A tryptophan, flanked along its helix by acidic and polar side chains, is the landmark of this site on a bacterial Rop family plasmid primer RNA-binding protein. The binder is a nanobody (VHH) of 113 residues, numbered sequentially along the chain and not by an antibody scheme. None of these binders has been made or assayed, so structures and binding effects alike are predictions.

Target sequence: MSLSADEMKALQKEVSKKKRIATEWAGQMHDLAEERLPIGFEEIHTIAKATYDACLAWKEAADKLQAAESEAVSS

Starting nanobody: QVQLQESGGGLVQPGGSLRLSCAASGTLVSENAMGWYRQAPGKERELVASINKKGSTAYAESVEGRFTISRDNVKNTLYLQMNSLKPEDTAMYYCRDLNTGSWGQGTQVTVSS

Co-folded model of the target and the binder:
Amino acid sequence: MSLSADEMKALQKEVSKKKRIATEWAGQMHDLAEERLPIGFEEIHTIAKATYDACLAWKEAADKLQAAESEAVSS
Amino acid sequence: QVQLQESGGGLVQPGGSLRLSCAASGTLVSENAMGWYRQAPGKERELVASINKKGSTAYAESVEGRFTISRDNVKNTLYLQMNSLKPEDTAMYYCRDLNTGSWGQGTQVTVSS
């Protein structure tokens, strides 16, 4: 069963939110690389994990939206 | 020598709020990247919030929208405002100077009904 227009909009907002969060962590990675190495090397794994997890959350939200969009087209 | 002292932890009911403080000496919170970490029993220490030199912030997804990292340059103090607390937020919370790698000793936050 296809999602309503409101439900589709909620999925789109979720994708946008996850993308913003991932972008914020990308900024933290950029600052680490640009300004804090080599002294701050102990943060590499921590910031990389946070960034990876945020990107994965975005991917999962994007896949959910894509699936919902495909369902709407075929029904 | 960098020294970081956390305070403000305690026991709070679900839905409640706490503000953690991290008083710094030997470093300037305004000029460094700073972070808040937490460690629940049996789990690895995780980064929950960071703020860079320019004031840009990032938060773990589990706390996004509920926690706010900030600093007061006059008091040389880092803060973590924690709202809408959940039992899952129960942990020892640590302040870290991300430029030097220095840790505070931690303050306990316990969220239980």

On the target, W25 lies in a helical stretch with R20, I21, E24, Q28, D31, E35 and R36, and the site continues through I39, G40, E42, E43, T46 and I47. Each trial puts a mutation into the incumbent, the best design so far, and compares the result with it. The first incumbent is the starting nanobody, which cannot be placed on the target with confidence.

Trial 1 is T57S, in CDR2, and predicted binding is essentially unchanged. The mutation removes a methyl group and keeps the hydroxyl. Neither version settles into a reliable position on the target, so there are no contacts to compare, and T57 stays.

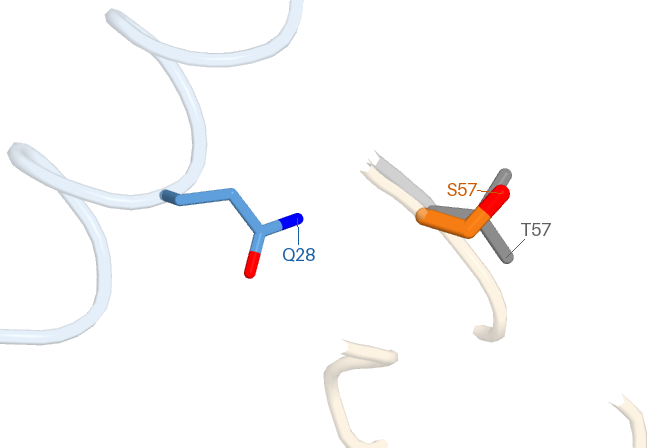
T57S near target Q28, with the old side chain in gray, the new one in orange and target residues in blue. Throughout, dashed lines are the polar contacts of just the one model drawn; a bond that most other predictions lack is treated as absent in the text.

Trial 2, S50A in CDR2, counts as a predicted loss for binding. Alanine lacks the hydroxyl of serine, but with the placement uncertain before and after, the drop cannot be traced to a particular contact. The mutation is not kept.

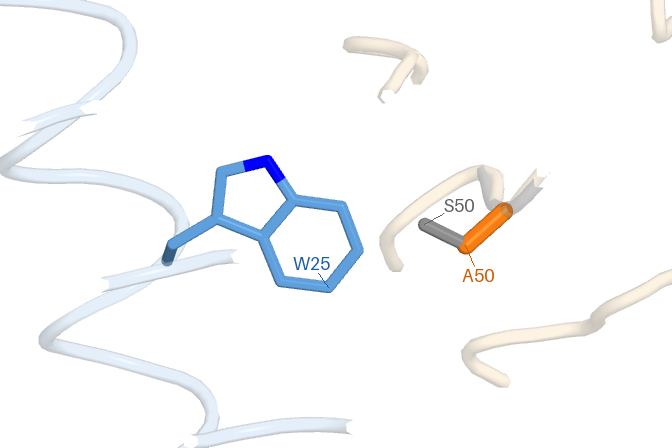
S50A near target W25, with the old binder laid onto the new pose.

Trial 3 is R96K, in CDR3, and benchmarked against the incumbent it ranks higher for predicted binding. A credible complex now appears, in which K96 lies against target E43 and forms a salt bridge with it. Arginine is also positive, so charge alone is not the reason; the slimmer tip of lysine may fit more easily beside this acidic patch. The R96K design becomes the incumbent.

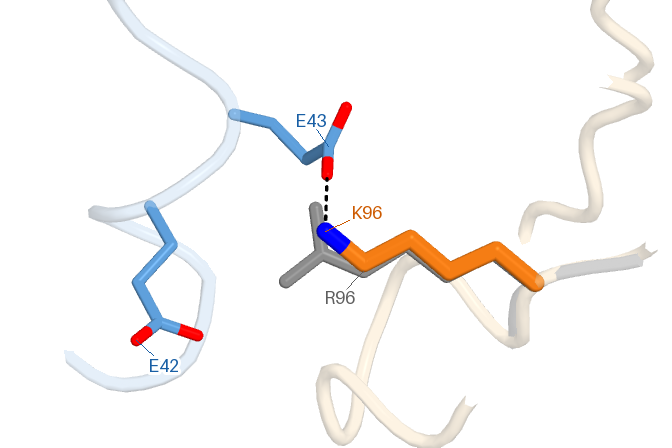
R96K with target E42 and E43.

Trial 4 makes A33L in CDR1, and computed affinity is about maintained. A33 rests against target R36, whereas leucine lies against E43 and I47 and makes a backbone hydrogen bond to E43. Elsewhere, binder N52 gains a hydrogen bond to target D31, and binder K54 gains salt bridges to D31 and E34. In exchange, binder Y37 leaves target T46 and binder N99 leaves R36. Gains and losses apparently cancel, and A33 stays.

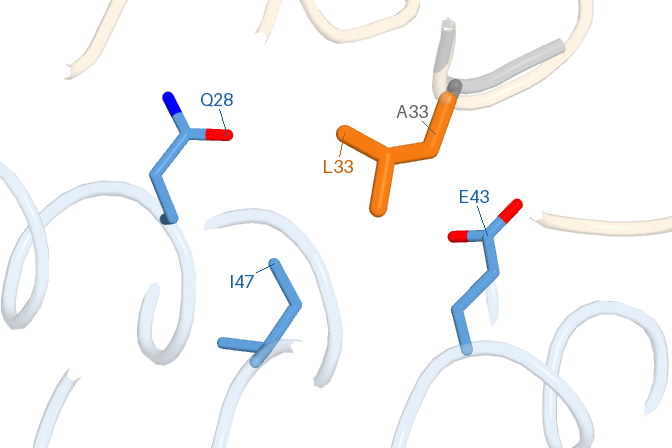
A33L with target Q28, E43 and I47, the old binder laid onto the new pose.

Trial 5, L98R in CDR3, underperforms the incumbent in predicted binding. L98 sits against target E43, which might seem to invite a positive charge, yet with arginine the nanobody no longer has a dependable placement. The position may need nonpolar packing more than it needs a partner for the glutamate. Leucine is retained.

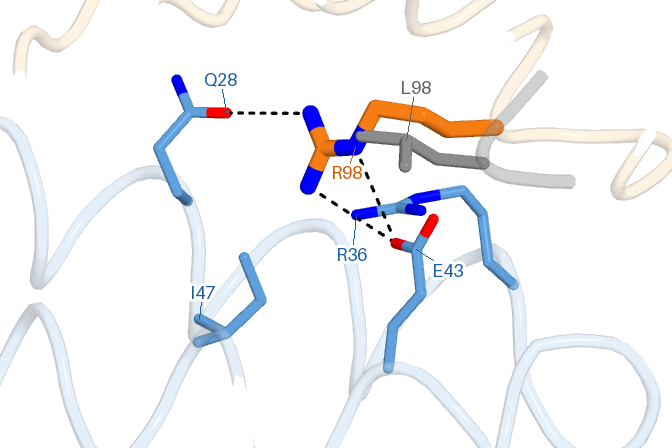
L98R with target Q28, R36, E43 and I47.

Trial 6 is S50Y, in CDR2, and with it the target is expected to be held far more tightly. In the incumbent, S50 touches target W25 and hydrogen-bonds to Q28. Tyrosine gives up that bond, keeps W25 and reaches I47. A broad aromatic ring suits a tryptophan and an isoleucine, and probably covers nonpolar surface that serine leaves open. Binder K96 also gains a salt bridge to target E42, while binder Y37 and E61 lose their contacts with target T46 and K18, respectively. The incumbent is now S50Y+R96K.

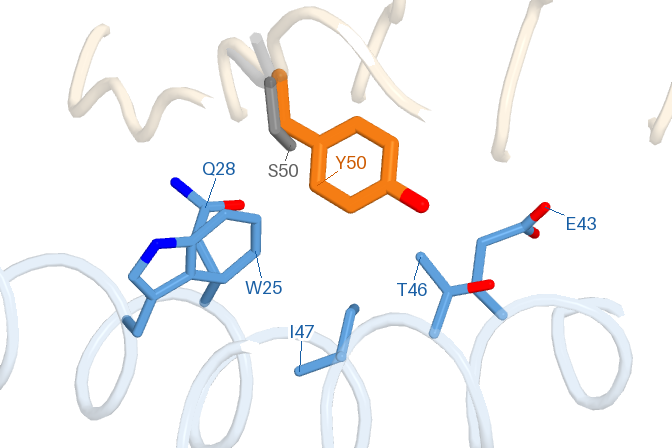
S50Y with target W25, Q28, E43, T46 and I47.

Trial 7 is N52T, also in CDR2, and modelled binding is improved. Both side chains lie against target D31, and the backbone hydrogen bond between binder Y59 and target W25 disappears, so the contacts do not explain the gain. The compact, branched threonine may simply sit better here. It is carried forward, giving S50Y+N52T+R96K.

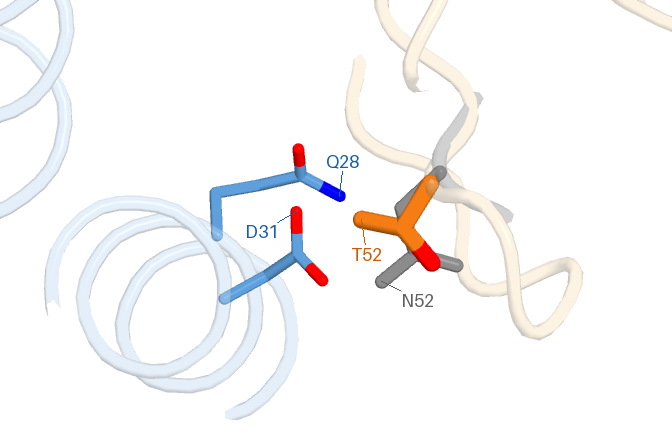
N52T with target Q28 and D31.

Trial 8, S56Y in CDR2, is a heavy predicted loss for binding. S56 is tied to target Q28 by a backbone hydrogen bond. Tyrosine loses that link and lies against I21, E24 and W25 instead. The bulky ring probably pushes this part of the loop out of position, and the new packing does not compensate. S56 stays.

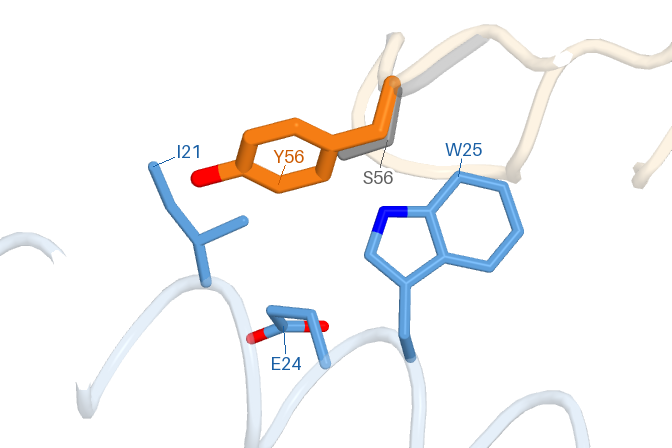
S56Y with target I21, E24 and W25, the old binder laid onto the new pose.

Trial 9 is K96I, in CDR3, and set against the incumbent it ranks far lower for predicted binding. Lysine forms salt bridges with target E42 and E43. Isoleucine is shorter and uncharged, can pair with neither, and leaves the complex without a trustworthy arrangement. Taken with the arginine result, this suggests that both the charge and the shape of lysine matter, and K96 is kept.

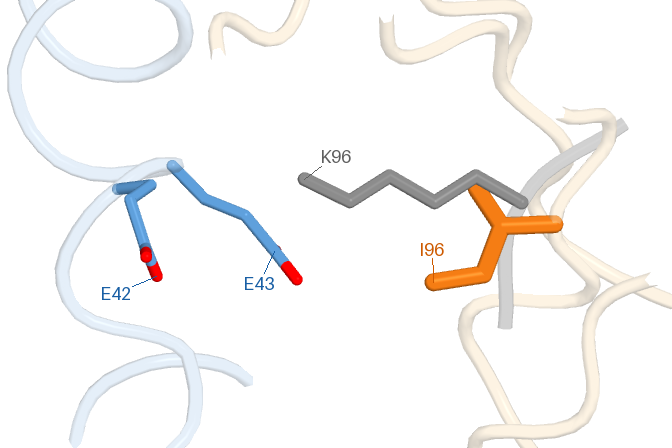
K96I with target E42 and E43.

Trial 10 makes L98K in CDR3, and computed affinity decreases sharply. In this incumbent, L98 lies against target R36 as well as E43, and with lysine the placement becomes uncertain. Arginine and lysine have now both done worse here. A plausible reading is that leucine can rest on the aliphatic parts of these oppositely charged side chains, whereas a positive tip comes too near R36. L98 stays.

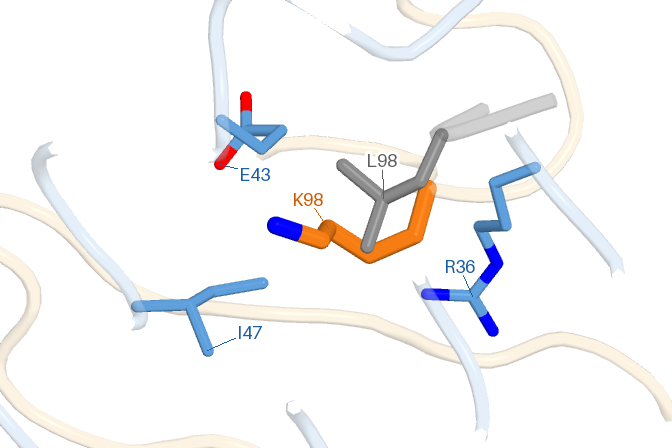
L98K with target R36, E43 and I47.

Trial 11, T52H in CDR2, falls far short of the incumbent in predicted binding. Locally it looks attractive, since histidine keeps the packing on target D31 and adds hydrogen bonds to D31 and E35. However, binder S56 loses its backbone bond to target Q28, and binder L98 comes off R36. Binder E64 also moves away from the like charge of target E24, a relief that is evidently not enough. The larger ring seems to win its hydrogen bonds by shifting the rest of the interface, and T52 is retained.

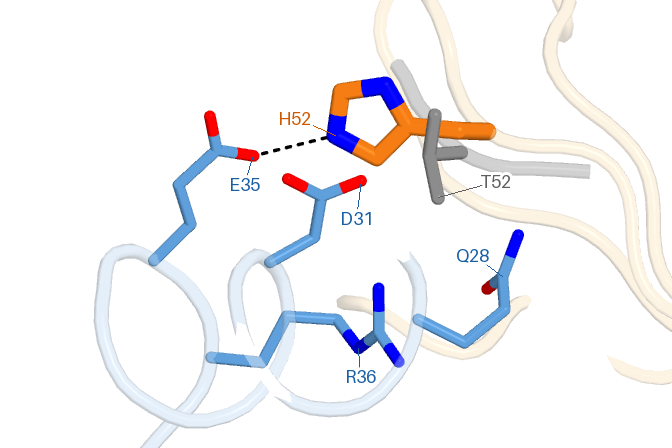
T52H with target Q28, D31, E35 and R36.

Trial 12 is Y50N, in CDR2, and with it the target is expected to be held more weakly. The incumbent's Y50 lies against target W25, Q28 and I47, which the smaller, polar asparagine only grazes. The salt bridge from binder K96 to target E42 goes, as does the contact of binder L98 with R36. Binder Y37 regains target T46, Y59 recovers its backbone bond to W25, and E61 forms a salt bridge with K18, but these apparently cannot replace the ring. Tyrosine stays.

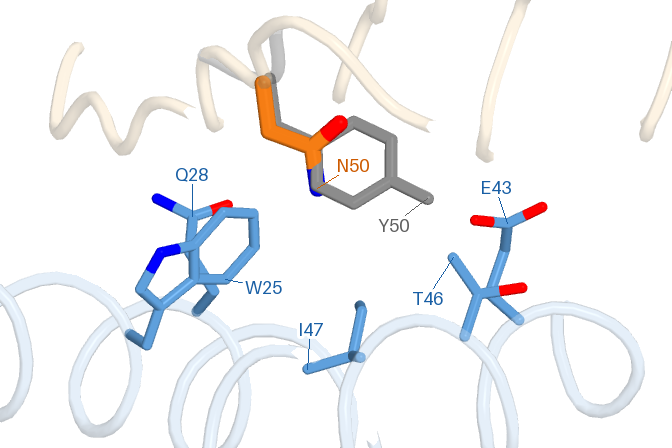
Y50N with target W25, Q28, E43, T46 and I47.

Trial 13 is Y50R, and modelled binding is severely impaired. The packing of tyrosine on target W25, Q28 and I47 gives way to a complex with no reliable geometry. Arginine has ample length, but its charge is probably costly to bury beside tryptophan and isoleucine. The mutation is dropped.

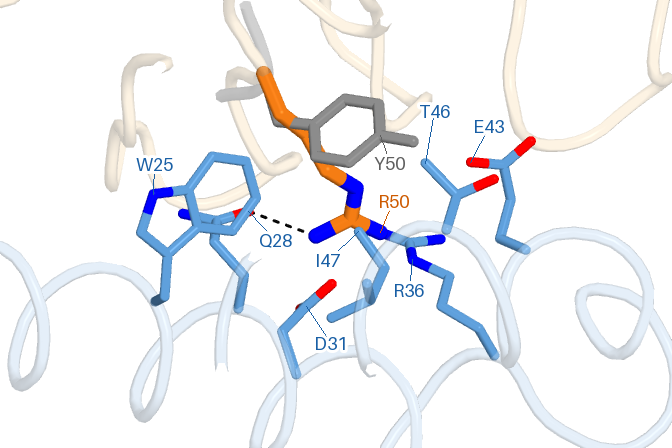
Y50R with target W25, Q28, D31, R36, E43, T46 and I47.

Trial 14, Y59I in CDR2, counts as roughly neutral for predicted binding. Tyrosine and isoleucine each just brush target W25. This side chain appears to sit at the margin of the interface, where exchanging a ring for a branched aliphatic group matters little. The incumbent keeps Y59.

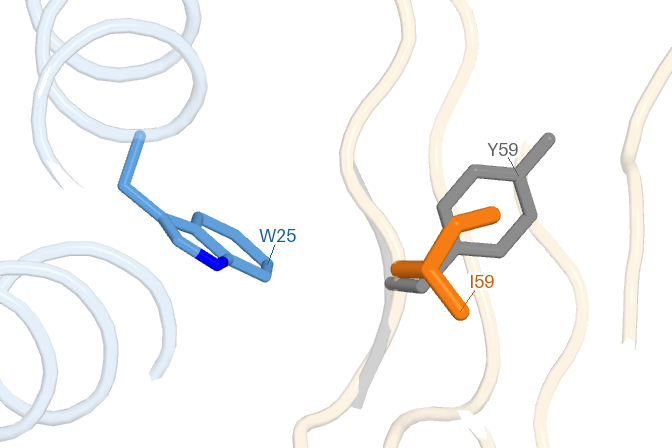
Y59I with target W25.

Trial 15 is Y50M, and compared with the incumbent it ranks far lower for predicted binding. Methionine still reaches target W25 and I47 but loses the contact with Q28. Nonpolar character alone therefore seems insufficient, and a flexible chain may be a poor substitute for a rigid, flat ring. The contacts do not explain why methionine costs more than asparagine. Y50 is kept.

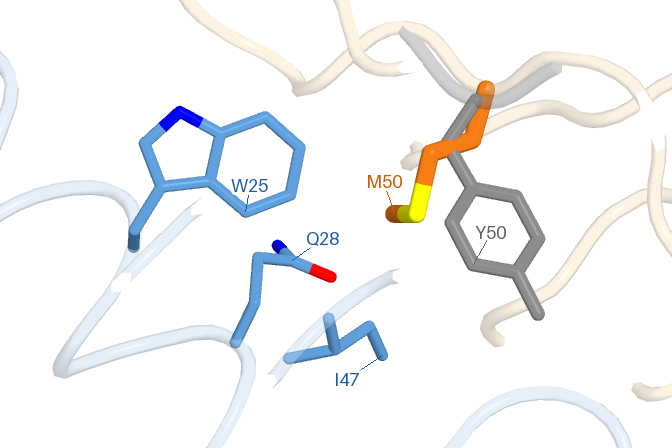
Y50M with target W25, Q28 and I47, the old binder laid onto the new pose.

Trial 16 makes T52L in CDR2, and computed affinity drops steeply. Threonine sits against target D31, while the leucine variant cannot be positioned with confidence. Leucine is bulkier and offers nothing polar to the aspartate. With threonine ahead of asparagine, histidine and leucine, the likely preference is for a small polar side chain, and T52 stays.

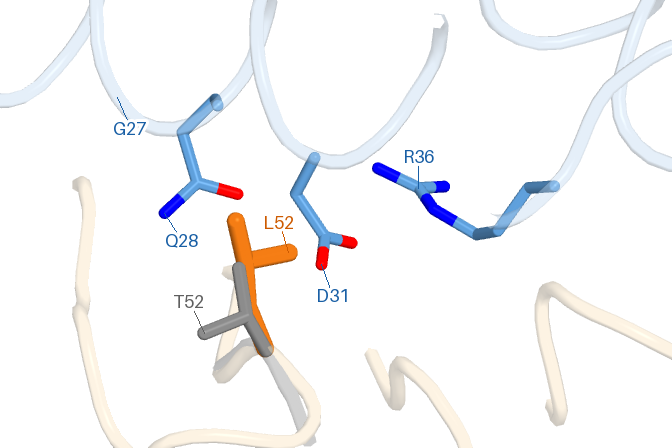
T52L with target G27, Q28, D31 and R36, the variant laid onto the earlier design's pose.

Trial 17, A58H in CDR2, trails the incumbent by a wide margin in predicted binding. A58 lies against target W25 and Q28, and with histidine no convincing complex forms. Where a methyl group already meets the helix, there is probably no room for a ring. Alanine is retained.

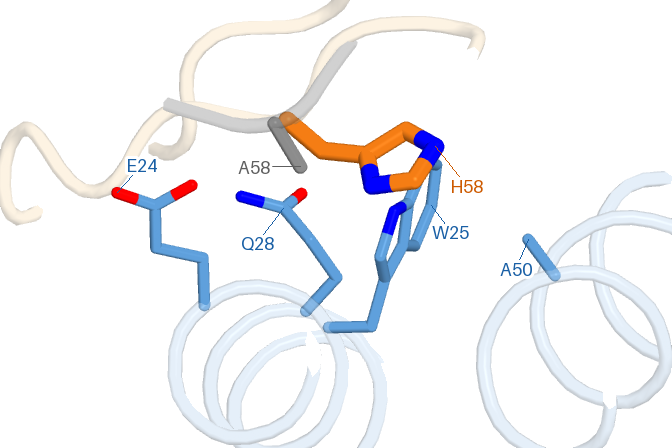
A58H with target E24, W25, Q28 and A50, the variant laid onto the earlier design's pose.

The best design overall is S50Y+N52T+R96K. It is predicted to bind far better than the starting nanobody, although its modelled interface carries only moderate confidence.

Final nanobody: QVQLQESGGGLVQPGGSLRLSCAASGTLVSENAMGWYRQAPGKERELVAYITKKGSTAYAESVEGRFTISRDNVKNTLYLQMNSLKPEDTAMYYCKDLNTGSWGQGTQVTVSS

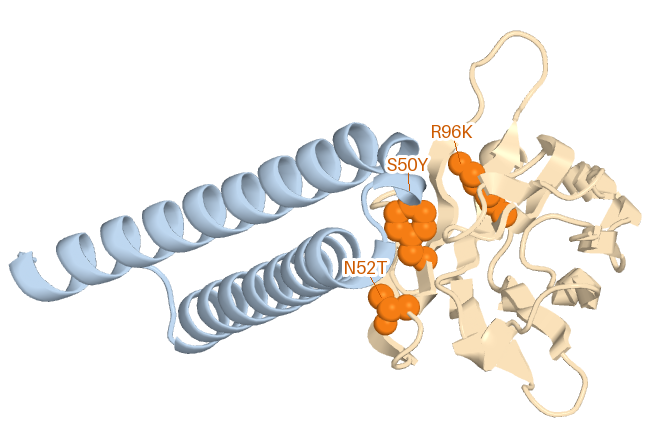
The whole final complex, with the target in pale blue, the binder in pale orange and the side chains that differ from the start as orange spheres.

The predictions favor a binder that covers target W25, Q28 and I47 with an aromatic ring and meets target E42 and E43 with a lysine. Tyrosine at binder position 50 and lysine at 96 fill these roles, and each outranks every alternative tried there. Around them, the models prefer small residues along the target helix: threonine at 52 against D31, serine at 56 with its backbone bond to Q28, and alanine at 58 against W25 and Q28. Binder position 98 does best as an uncharged leucine against target R36 and E43.

Binder A33 and N99 also touch R36, although position 33 tolerates leucine, just as 59 tolerates isoleucine. The framework contributes through L47 against target W25 and T46, Y37 hydrogen-bonded to target E43, and E64, which pairs with target R20 and touches I21 but sits near the like charge of E24. These framework positions and N99 are untested by mutation.

The predictions argue against bulk at binder positions 52, 56 and 58, positive charge at 98 or 50, loss of the ring at 50 and loss of the lysine at 96. They also give little reward for new hydrogen bonds or packing that come at the expense of the existing contacts with target Q28 and R36.